The target is a ketosteroid isomerase-like protein from Pseudomonadota.

Target sequence: MPKSKYAAYEAADPYFNLVRGALGDLVDGEHFFDIVADDVVYEVLYDLGWPRVIKGRTGLMAAFKGYVDNIALQSADKLITHETKTGCVIEYEVHGTILATGVKYNNRFCSIIKIENRKITHWRDYMDSHAAWSAMTGKQ

Starting binder sequence: MVFKFFQEVVRKSLGPEEFEKAIKRLLKHLVKRIKKSPENNKEEKKKEIKKYIREFKQALKEFKEAKKKEN

Backbone model:
């Protein structure tokens, strides 16, 4: 098996693989980080204390390093794709474990994606922020 | 910072003892991951582990200081 240059991010592979599969016909690149534009804008529209806007592939990779250091995904599924004039909207679930608490983490996302020149140029994320907070704190 | 991701979410929800327990668990996972990695040599792994230990201590200090200000 060839080694991925993104091996440090493998804890999020279920998410990366789901997204790449969903967008395969619309984008060029082997990995999620290869199908985003260098100047991608990634919006995180849930209030958990994280930056709301992440600019650039380098910034996005840094954010995902924080993610995979704290969350290990076991699977991603229940994909629904809604094509739009400028890209798509995808709904999907992620299932994993919060490493700090050992608590199981399940969430459903709605991501609004703009695609230009076969790369993702804009990503806007919505999810259940209470599910994330509950899993990360171990509280209800 | 690796612990800042977690800290930002739990800052108002966990007490200092709960936070310390959680980030100790996280540190153990990260150290295990580093030791198993085929990508780096022994010296690079040692350097990375030392970095995470420093960040762990700093995160714990910052969390306790923030809780004192809230009281």
């Amino acid at each position: 098996m060839p080694k991925s240059k993104y091996a440090a991010y493998e804890a999020a592979d279920p998410y990366f693989n789901l997204v790449r599969g969903a967008l395969g016909d619309l984008v060029d690149g082997e990995h999620f980080f290869d199908i985003v534009a260098d100047d991608v804008v990634y919006e995180v529209l849930y209030d958990l204390g994280w930056p709301r806007v992440i600019k650039g592939r380098t910034g996005l990779m840094a954010a995902f390093k924080g993610y995979v250091d704290n969350i290990a995904l076991q699977s991603a599924d229940k994909l629904i794709t809604h094509e739009t004039k400028t890209g798509c909207v995808i709904e999907y679930e992620v299932h994993g474990t919060i490493l700090a608490t050992g608590v199981k983490y399940n969430n459903r996302f709605c991501s609004i994606i703009k695609i230009e020149n076969r790369k993702i140029t804009h990503w806007r994320d919505y999810m259940d922020s209470h599910a994330a907070w509950s899993a990360m704190t171990g509280k209800q | 910072m690796v612990f800042k991701f977690f800290q930002e979410v739990v800052r108002k929800s966990l007490g200092p003892e709960e936070f310390e327990k959680a980030i100790k668990r996280l540190l153990k996972h990260l150290v295990k991951r580093i030791k198993k990695s085929p990508e780096n040599n022994k010296e690079e792994k040692k350097k990375e582990i030392k970095k995470y230990i420093r960040e762990f201590k700093q995160a714990l200090k910052e969390f306790k200081e923030a809780k004192k200000k809230e009281n």

All structures and binding outcomes here are computed predictions, not measurements.

Here's the takeaway for step 1, V2R/A22S/L30I: predicted binding deteriorates sharply. In the starting design, which is the first parent, binder Val2 in helix 1 rests against target Asp69 and makes a backbone hydrogen bond to Asn70. In helix 2, binder Ala22 and Leu30 touch target Ala100 and Asp69, respectively. The variant has no reliable pose, so its contacts cannot show which mutation is responsible.

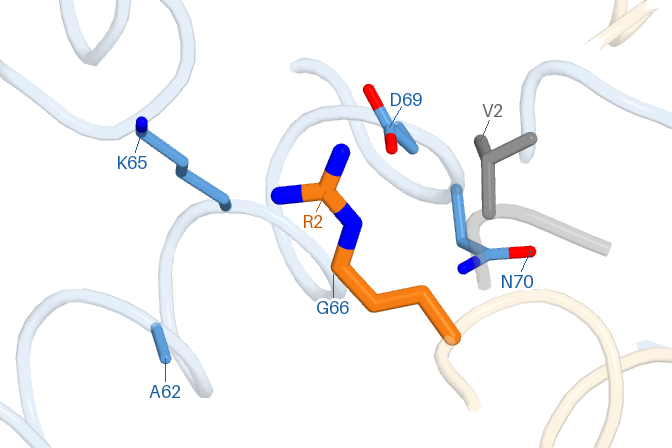
V2R near target Lys65, Asp69 and Asn70, with the old side chain gray, the new one orange and target residues blue. In every panel, a dashed line is a polar contact in that particular model; the text counts only contacts that most of the models share.

In step 2, the binder is altered by F5W/A22H/R33K, and its predicted grip is greatly loosened. Binder Phe5 nestles among target Trp50, Gly66, Tyr67, Asn70, Ile71 and Met136, whereas Trp5 meets Pro51 and Ala63. The pose shifts, and binder Phe6 takes over part of the vacated site, suggesting that tryptophan is too bulky there. Binder His22 still touches target Ala100, but Lys33 lacks the salt bridge that Arg33 makes with target Asp69. Either disruption could contribute.

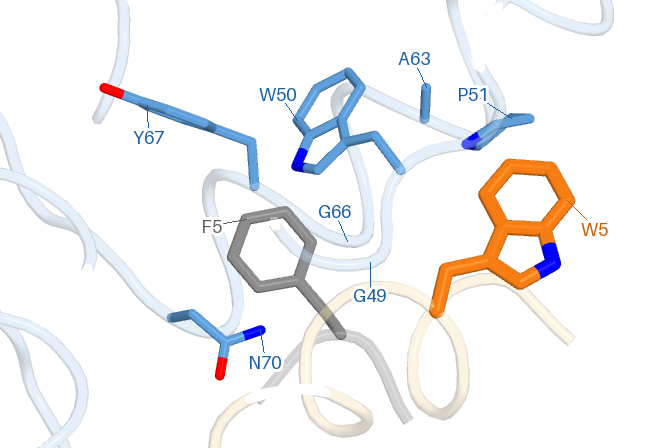
F5W with target Trp50, Pro51, Ala63, Tyr67 and Asn70.

The F6Y variant of step 3 is predicted to bind the target better, and it becomes the parent. Binder Phe6, in helix 1, lies against target Ala100, Thr101 and Met136. Tyrosine gives up Thr101, keeps the rest and adds a hydrogen bond to the Met136 backbone. The gain probably comes from its hydroxyl, which reaches a polar partner while the ring continues to cover nonpolar surface.

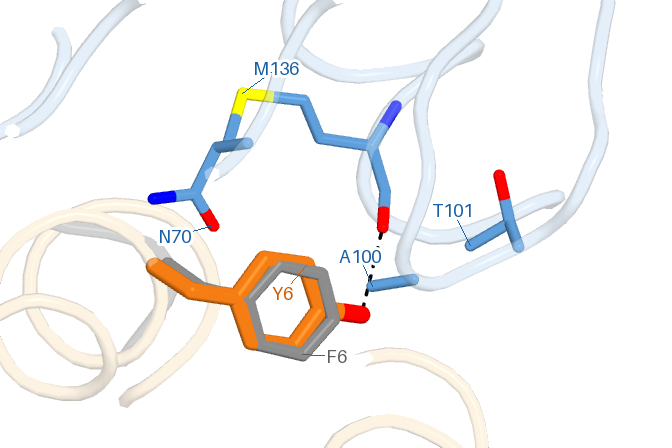
F6Y with target Ala100, Thr101 and Met136.

Variant R33V, in step 4, is predicted to be strongly affinity-lowering. Binder Arg33 reaches from helix 2 to hydrogen-bond with the backbone of target Val68 and form a salt bridge with Asp69. Valine, short and uncharged, makes no lasting contact, and the backbone bond from binder Val2 to target Asn70 also disappears. This lone mutation suggests that the arginine is an important anchor.

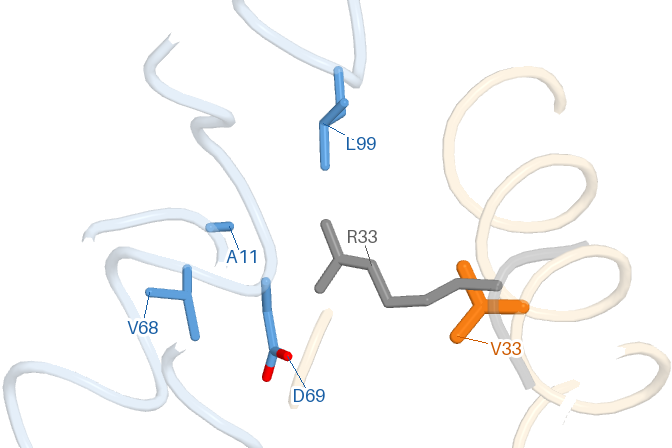
R33V with target Val68 and Asp69.

In step 5, modelled engagement of the target by the F5D/R25I/L26F variant wanes dramatically, and no dependable pose emerges. Aspartate puts a charge where binder Phe5 fills a largely nonpolar site. In helix 2, isoleucine replaces Arg25, which lies along target Ala100 and Thr101, and a rigid ring replaces Leu26, which fits against target Asn70, Leu99 and Ala100. Burying a charge is usually costly, but these effects cannot be separated.

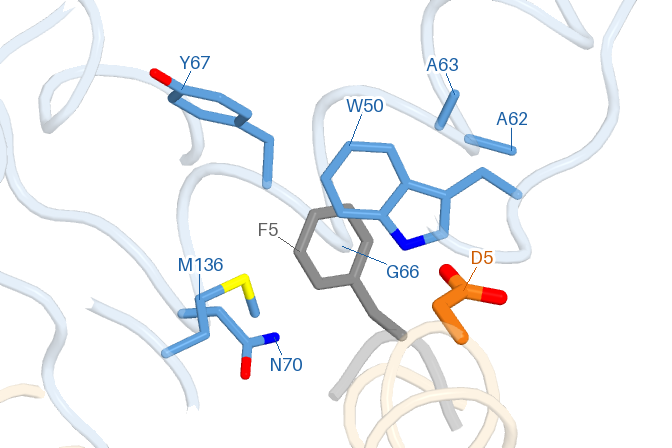
F5D laid onto the parent's pose, with target Trp50, Gly66, Tyr67 and Met136.

Here's the takeaway for step 6, L14W: predicted binding deteriorates severely. Binder Leu14, in the loop after helix 1, touches target Thr137. Tryptophan keeps that contact, reaches Thr101 and hydrogen-bonds to the Thr137 backbone. Elsewhere, however, binder Val2 and Phe5 lose their backbone bonds to target Asn70 and Trp50, and Phe5 leaves Gly66. The large ring seems to win local contacts at the cost of unseating helix 1.

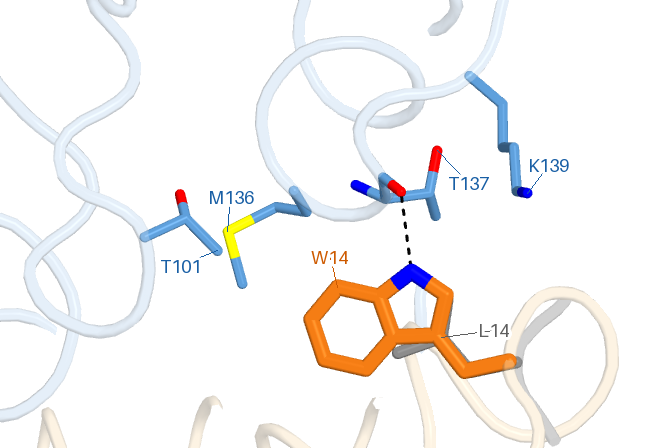
L14W with target Thr101 and Thr137.

In step 7, the binder is altered by E39S, and its predicted grip stays about as it was. Binder Glu39, in a loop beyond helix 2, only grazes target Ala7, and serine has no persistent contact. The glutamate apparently contributes little, and the parent is retained.

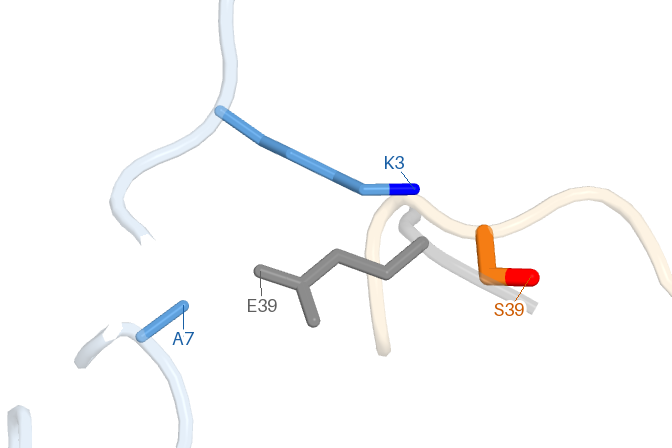
E39S with target Lys3 and Ala7.

The V2L/E8R/L30Y variant of step 8 is predicted to bind about as well as the parent and is not carried forward. Binder Leu2 merely brushes target Asp69 and lacks the backbone bond to Asn70. In helix 1, binder Arg8 touches target Gly49 just as Glu8 does, despite the reversed charge. Binder Tyr30 keeps the contact with target Asp69 and adds a hydrogen bond to its backbone, while binder Phe5 and Val9 lose some hold on target Trp50. Gains and losses may cancel.

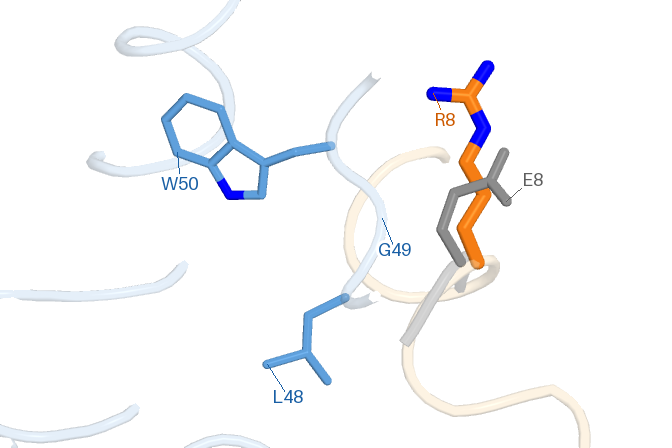
E8R with target Leu48, Gly49 and Trp50.

Variant Y6V/E8Y/S13T, in step 9, is predicted to be strongly affinity-lowering and yields no trustworthy pose. Valine removes the ring and hydroxyl that binder Tyr6 presents to target Met136, and tyrosine adds bulk beside target Gly49. Threonine adds a branch at binder Ser13, a loop residue that hydrogen-bonds to target Trp133. Given step 3, losing Tyr6 is a plausible cause, though it is not tested alone.

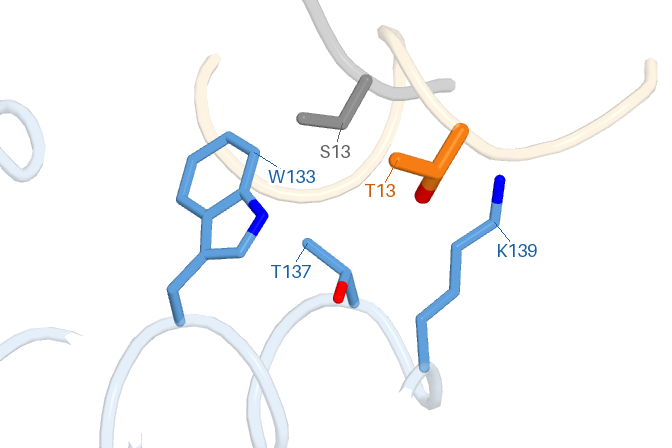
S13T with target Trp133, Thr137 and Lys139.

In step 10, modelled engagement of the target by the V2A/S13G/E39Y variant intensifies, making it the new parent. Binder Ala2 preserves valine's contact with target Asp69 and its backbone bond to Asn70. Binder Gly13 gives up target Trp133 but keeps the backbone bond to Lys139, so the serine side chain appears dispensable. Binder Tyr39 lies against target Lys3 and Ala7, where glutamate hardly reaches, and binder Tyr52 in helix 3 now presses against target Asp69. The broader contact may explain the gain, but no single mutation can be credited.

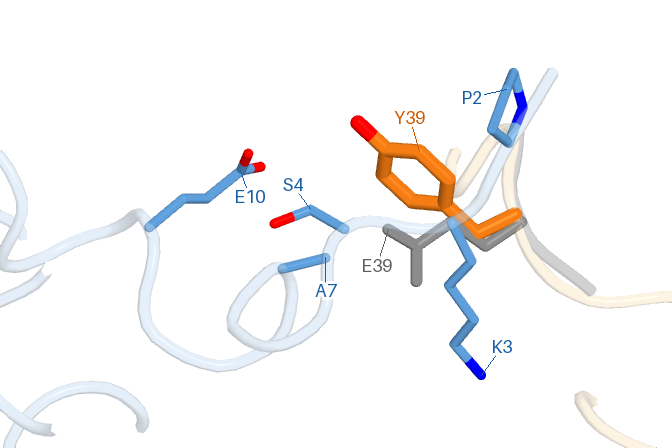
E39Y with target Lys3, Ala7 and Glu10.

Here's the takeaway for step 11, V9P/R25K/R33K: predicted binding deteriorates steeply, with no credible pose. Binder Val9 sits against target Leu48, Trp50, Trp133 and Met136, and proline, lacking a backbone NH, could distort helix 1 there. The lysines keep their positive charge but lack the guanidinium groups with which binder Arg25 and Arg33 can bond to the backbone of target Leu99 and Val68. Any of these changes could be harmful.

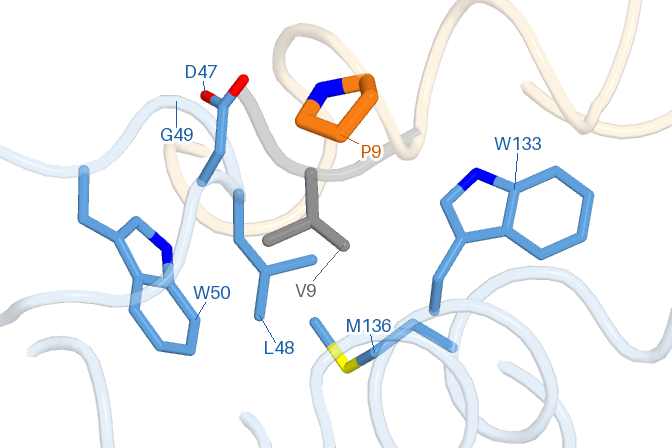
V9P laid onto the parent's pose, with target Leu48, Trp50, Trp133 and Met136.

In step 12, the binder is altered by V9I, and its predicted grip is essentially unchanged. Binder Ile9 keeps target Leu48 and Met136 but loses Trp50 and Trp133. A slightly larger branched hydrophobe thus seems acceptable in this patch without offering an advantage, and the parent keeps valine.

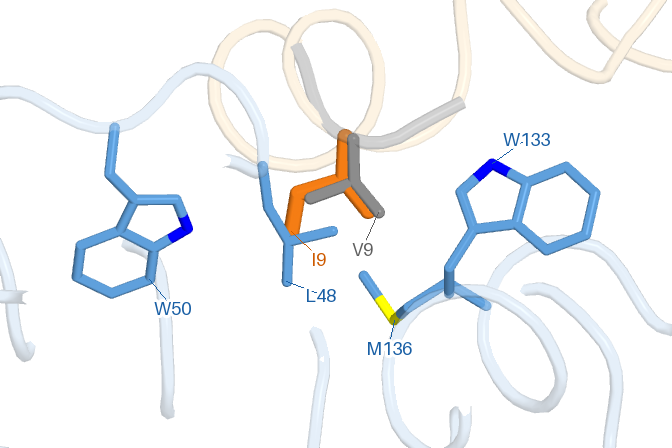
V9I with target Leu48, Trp50, Trp133 and Met136.

The R25K/L26H/Y52R variant of step 13 is predicted to bind far worse, and its pose is unresolved. Lysine again replaces binder Arg25, and a polar histidine replaces binder Leu26 against target Leu99 and Ala100. Binder Tyr52 hydrogen-bonds to target Lys65 and Asp69, so an arginine there might attract the aspartate but repel the lysine. With no pose to inspect, these remain possibilities.

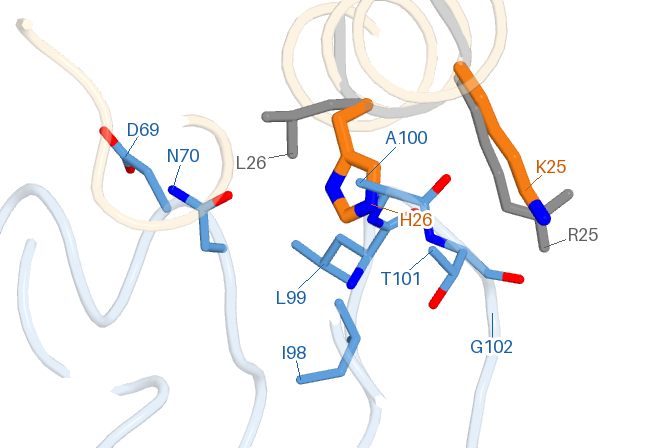
L26H and R25K laid onto the parent's pose, with target Asn70, Leu99, Ala100 and Thr101.

Variant V9I/H29V/N40G, in step 14, is predicted to be roughly affinity-preserving, and the parent stays. Binder Ile9 behaves as in step 12, and Val29 in helix 2 touches target Leu99 as histidine does. In the loop, binder Gly40 loses asparagine's hydrogen bond to target Lys3. Binder Leu26 also slips from target Asn70, and binder Arg33 comes near the like-charged target Lys65. Neither the histidine ring nor the asparagine's bond appears essential.

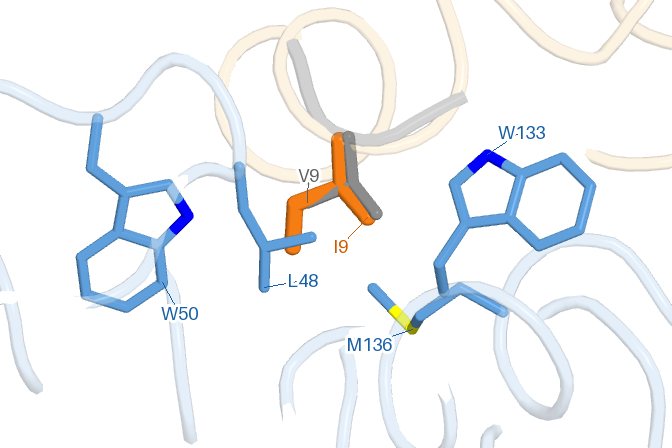
V9I with target Leu48 and Met136, alongside Trp50 and Trp133.

In step 15, modelled engagement of the target by the E18S/L30I/R33K variant wanes drastically, leaving no reliable pose. Serine cannot form the salt bridge that joins binder Glu18, in helix 2, to target Lys139. The other mutations reshape the binder's side chains beside target Asp69. Every variant carrying L30I or R33K fares badly, but always with other mutations present, so neither is shown to be the cause.

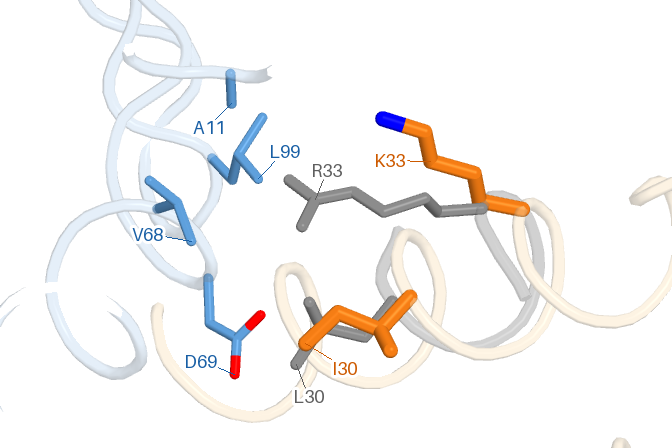
R33K and L30I laid onto the parent's pose, with target Val68, Asp69 and Leu99.

Here's the takeaway for step 16, L26S: predicted binding deteriorates heavily, and no convincing pose is found. Binder Leu26 fills the space against target Asn70, Leu99 and Ala100, which a small, polar serine would leave partly empty. Variants with phenylalanine or histidine here also fare badly, albeit with other mutations, so both leucine's shape and its nonpolar character may matter.

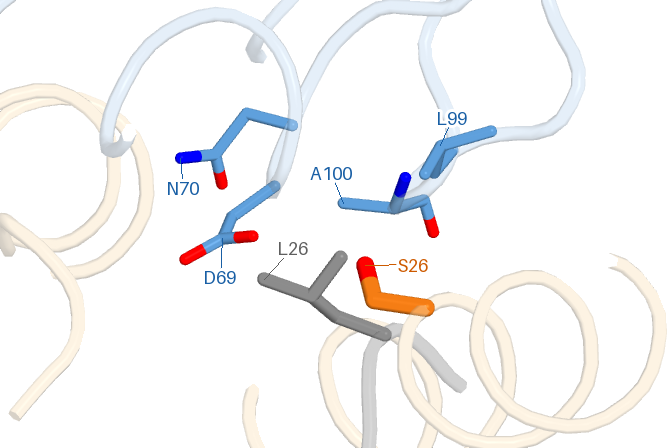
L26S with target Asn70, Leu99 and Ala100.

The best design is the parent from step 10, carrying V2A/F6Y/S13G/E39Y. It is predicted to bind far better than the starting design, with a confidently modelled interface.

Final binder sequence: MAFKFYQEVVRKGLGPEEFEKAIKRLLKHLVKRIKKSPYNNKEEKKKEIKKYIREFKQALKEFKEAKKKEN

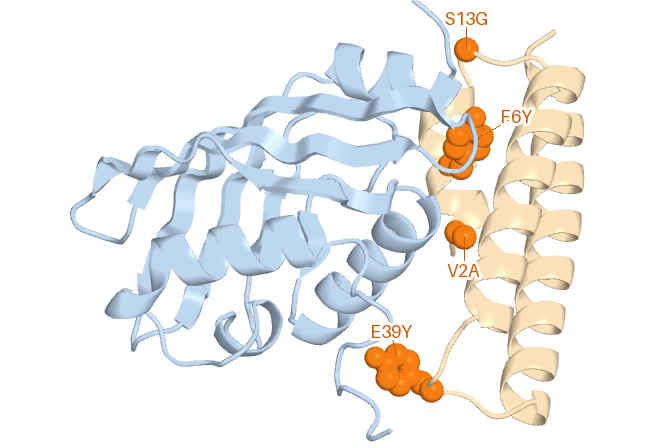
The whole final complex, with the target pale blue, the binder pale orange and the side chains that differ from the start as orange spheres.

For this target, the predictions favor a binder whose first helix lays nonpolar side chains across target Leu48, Trp50, Tyr67 and Met136: phenylalanine at binder position 5 and valine or isoleucine at 9. Tyrosine at 6 adds a hydrogen bond to the target's backbone. In helix 2, they favor leucine at 26 against target Leu99 and Ala100, and arginine at 33 to engage target Val68 and Asp69. Binder Glu18, Arg25 and Tyr52 make polar contacts worth keeping, although none is tested alone. Small residues at binder positions 2 and 13 and tyrosine at 39 are favored as a set, while positions 8, 29 and 40 appear more forgiving.

The clearest changes to avoid are tryptophan at binder position 14, serine at 26 and valine at 33. Tryptophan or aspartate at 5, valine at 6, proline at 9, isoleucine at 30 and lysine in place of either interface arginine are also suspect, on the weaker evidence of combined mutations. Added contacts appear most useful when helix 1 stays seated and the existing anchors remain intact.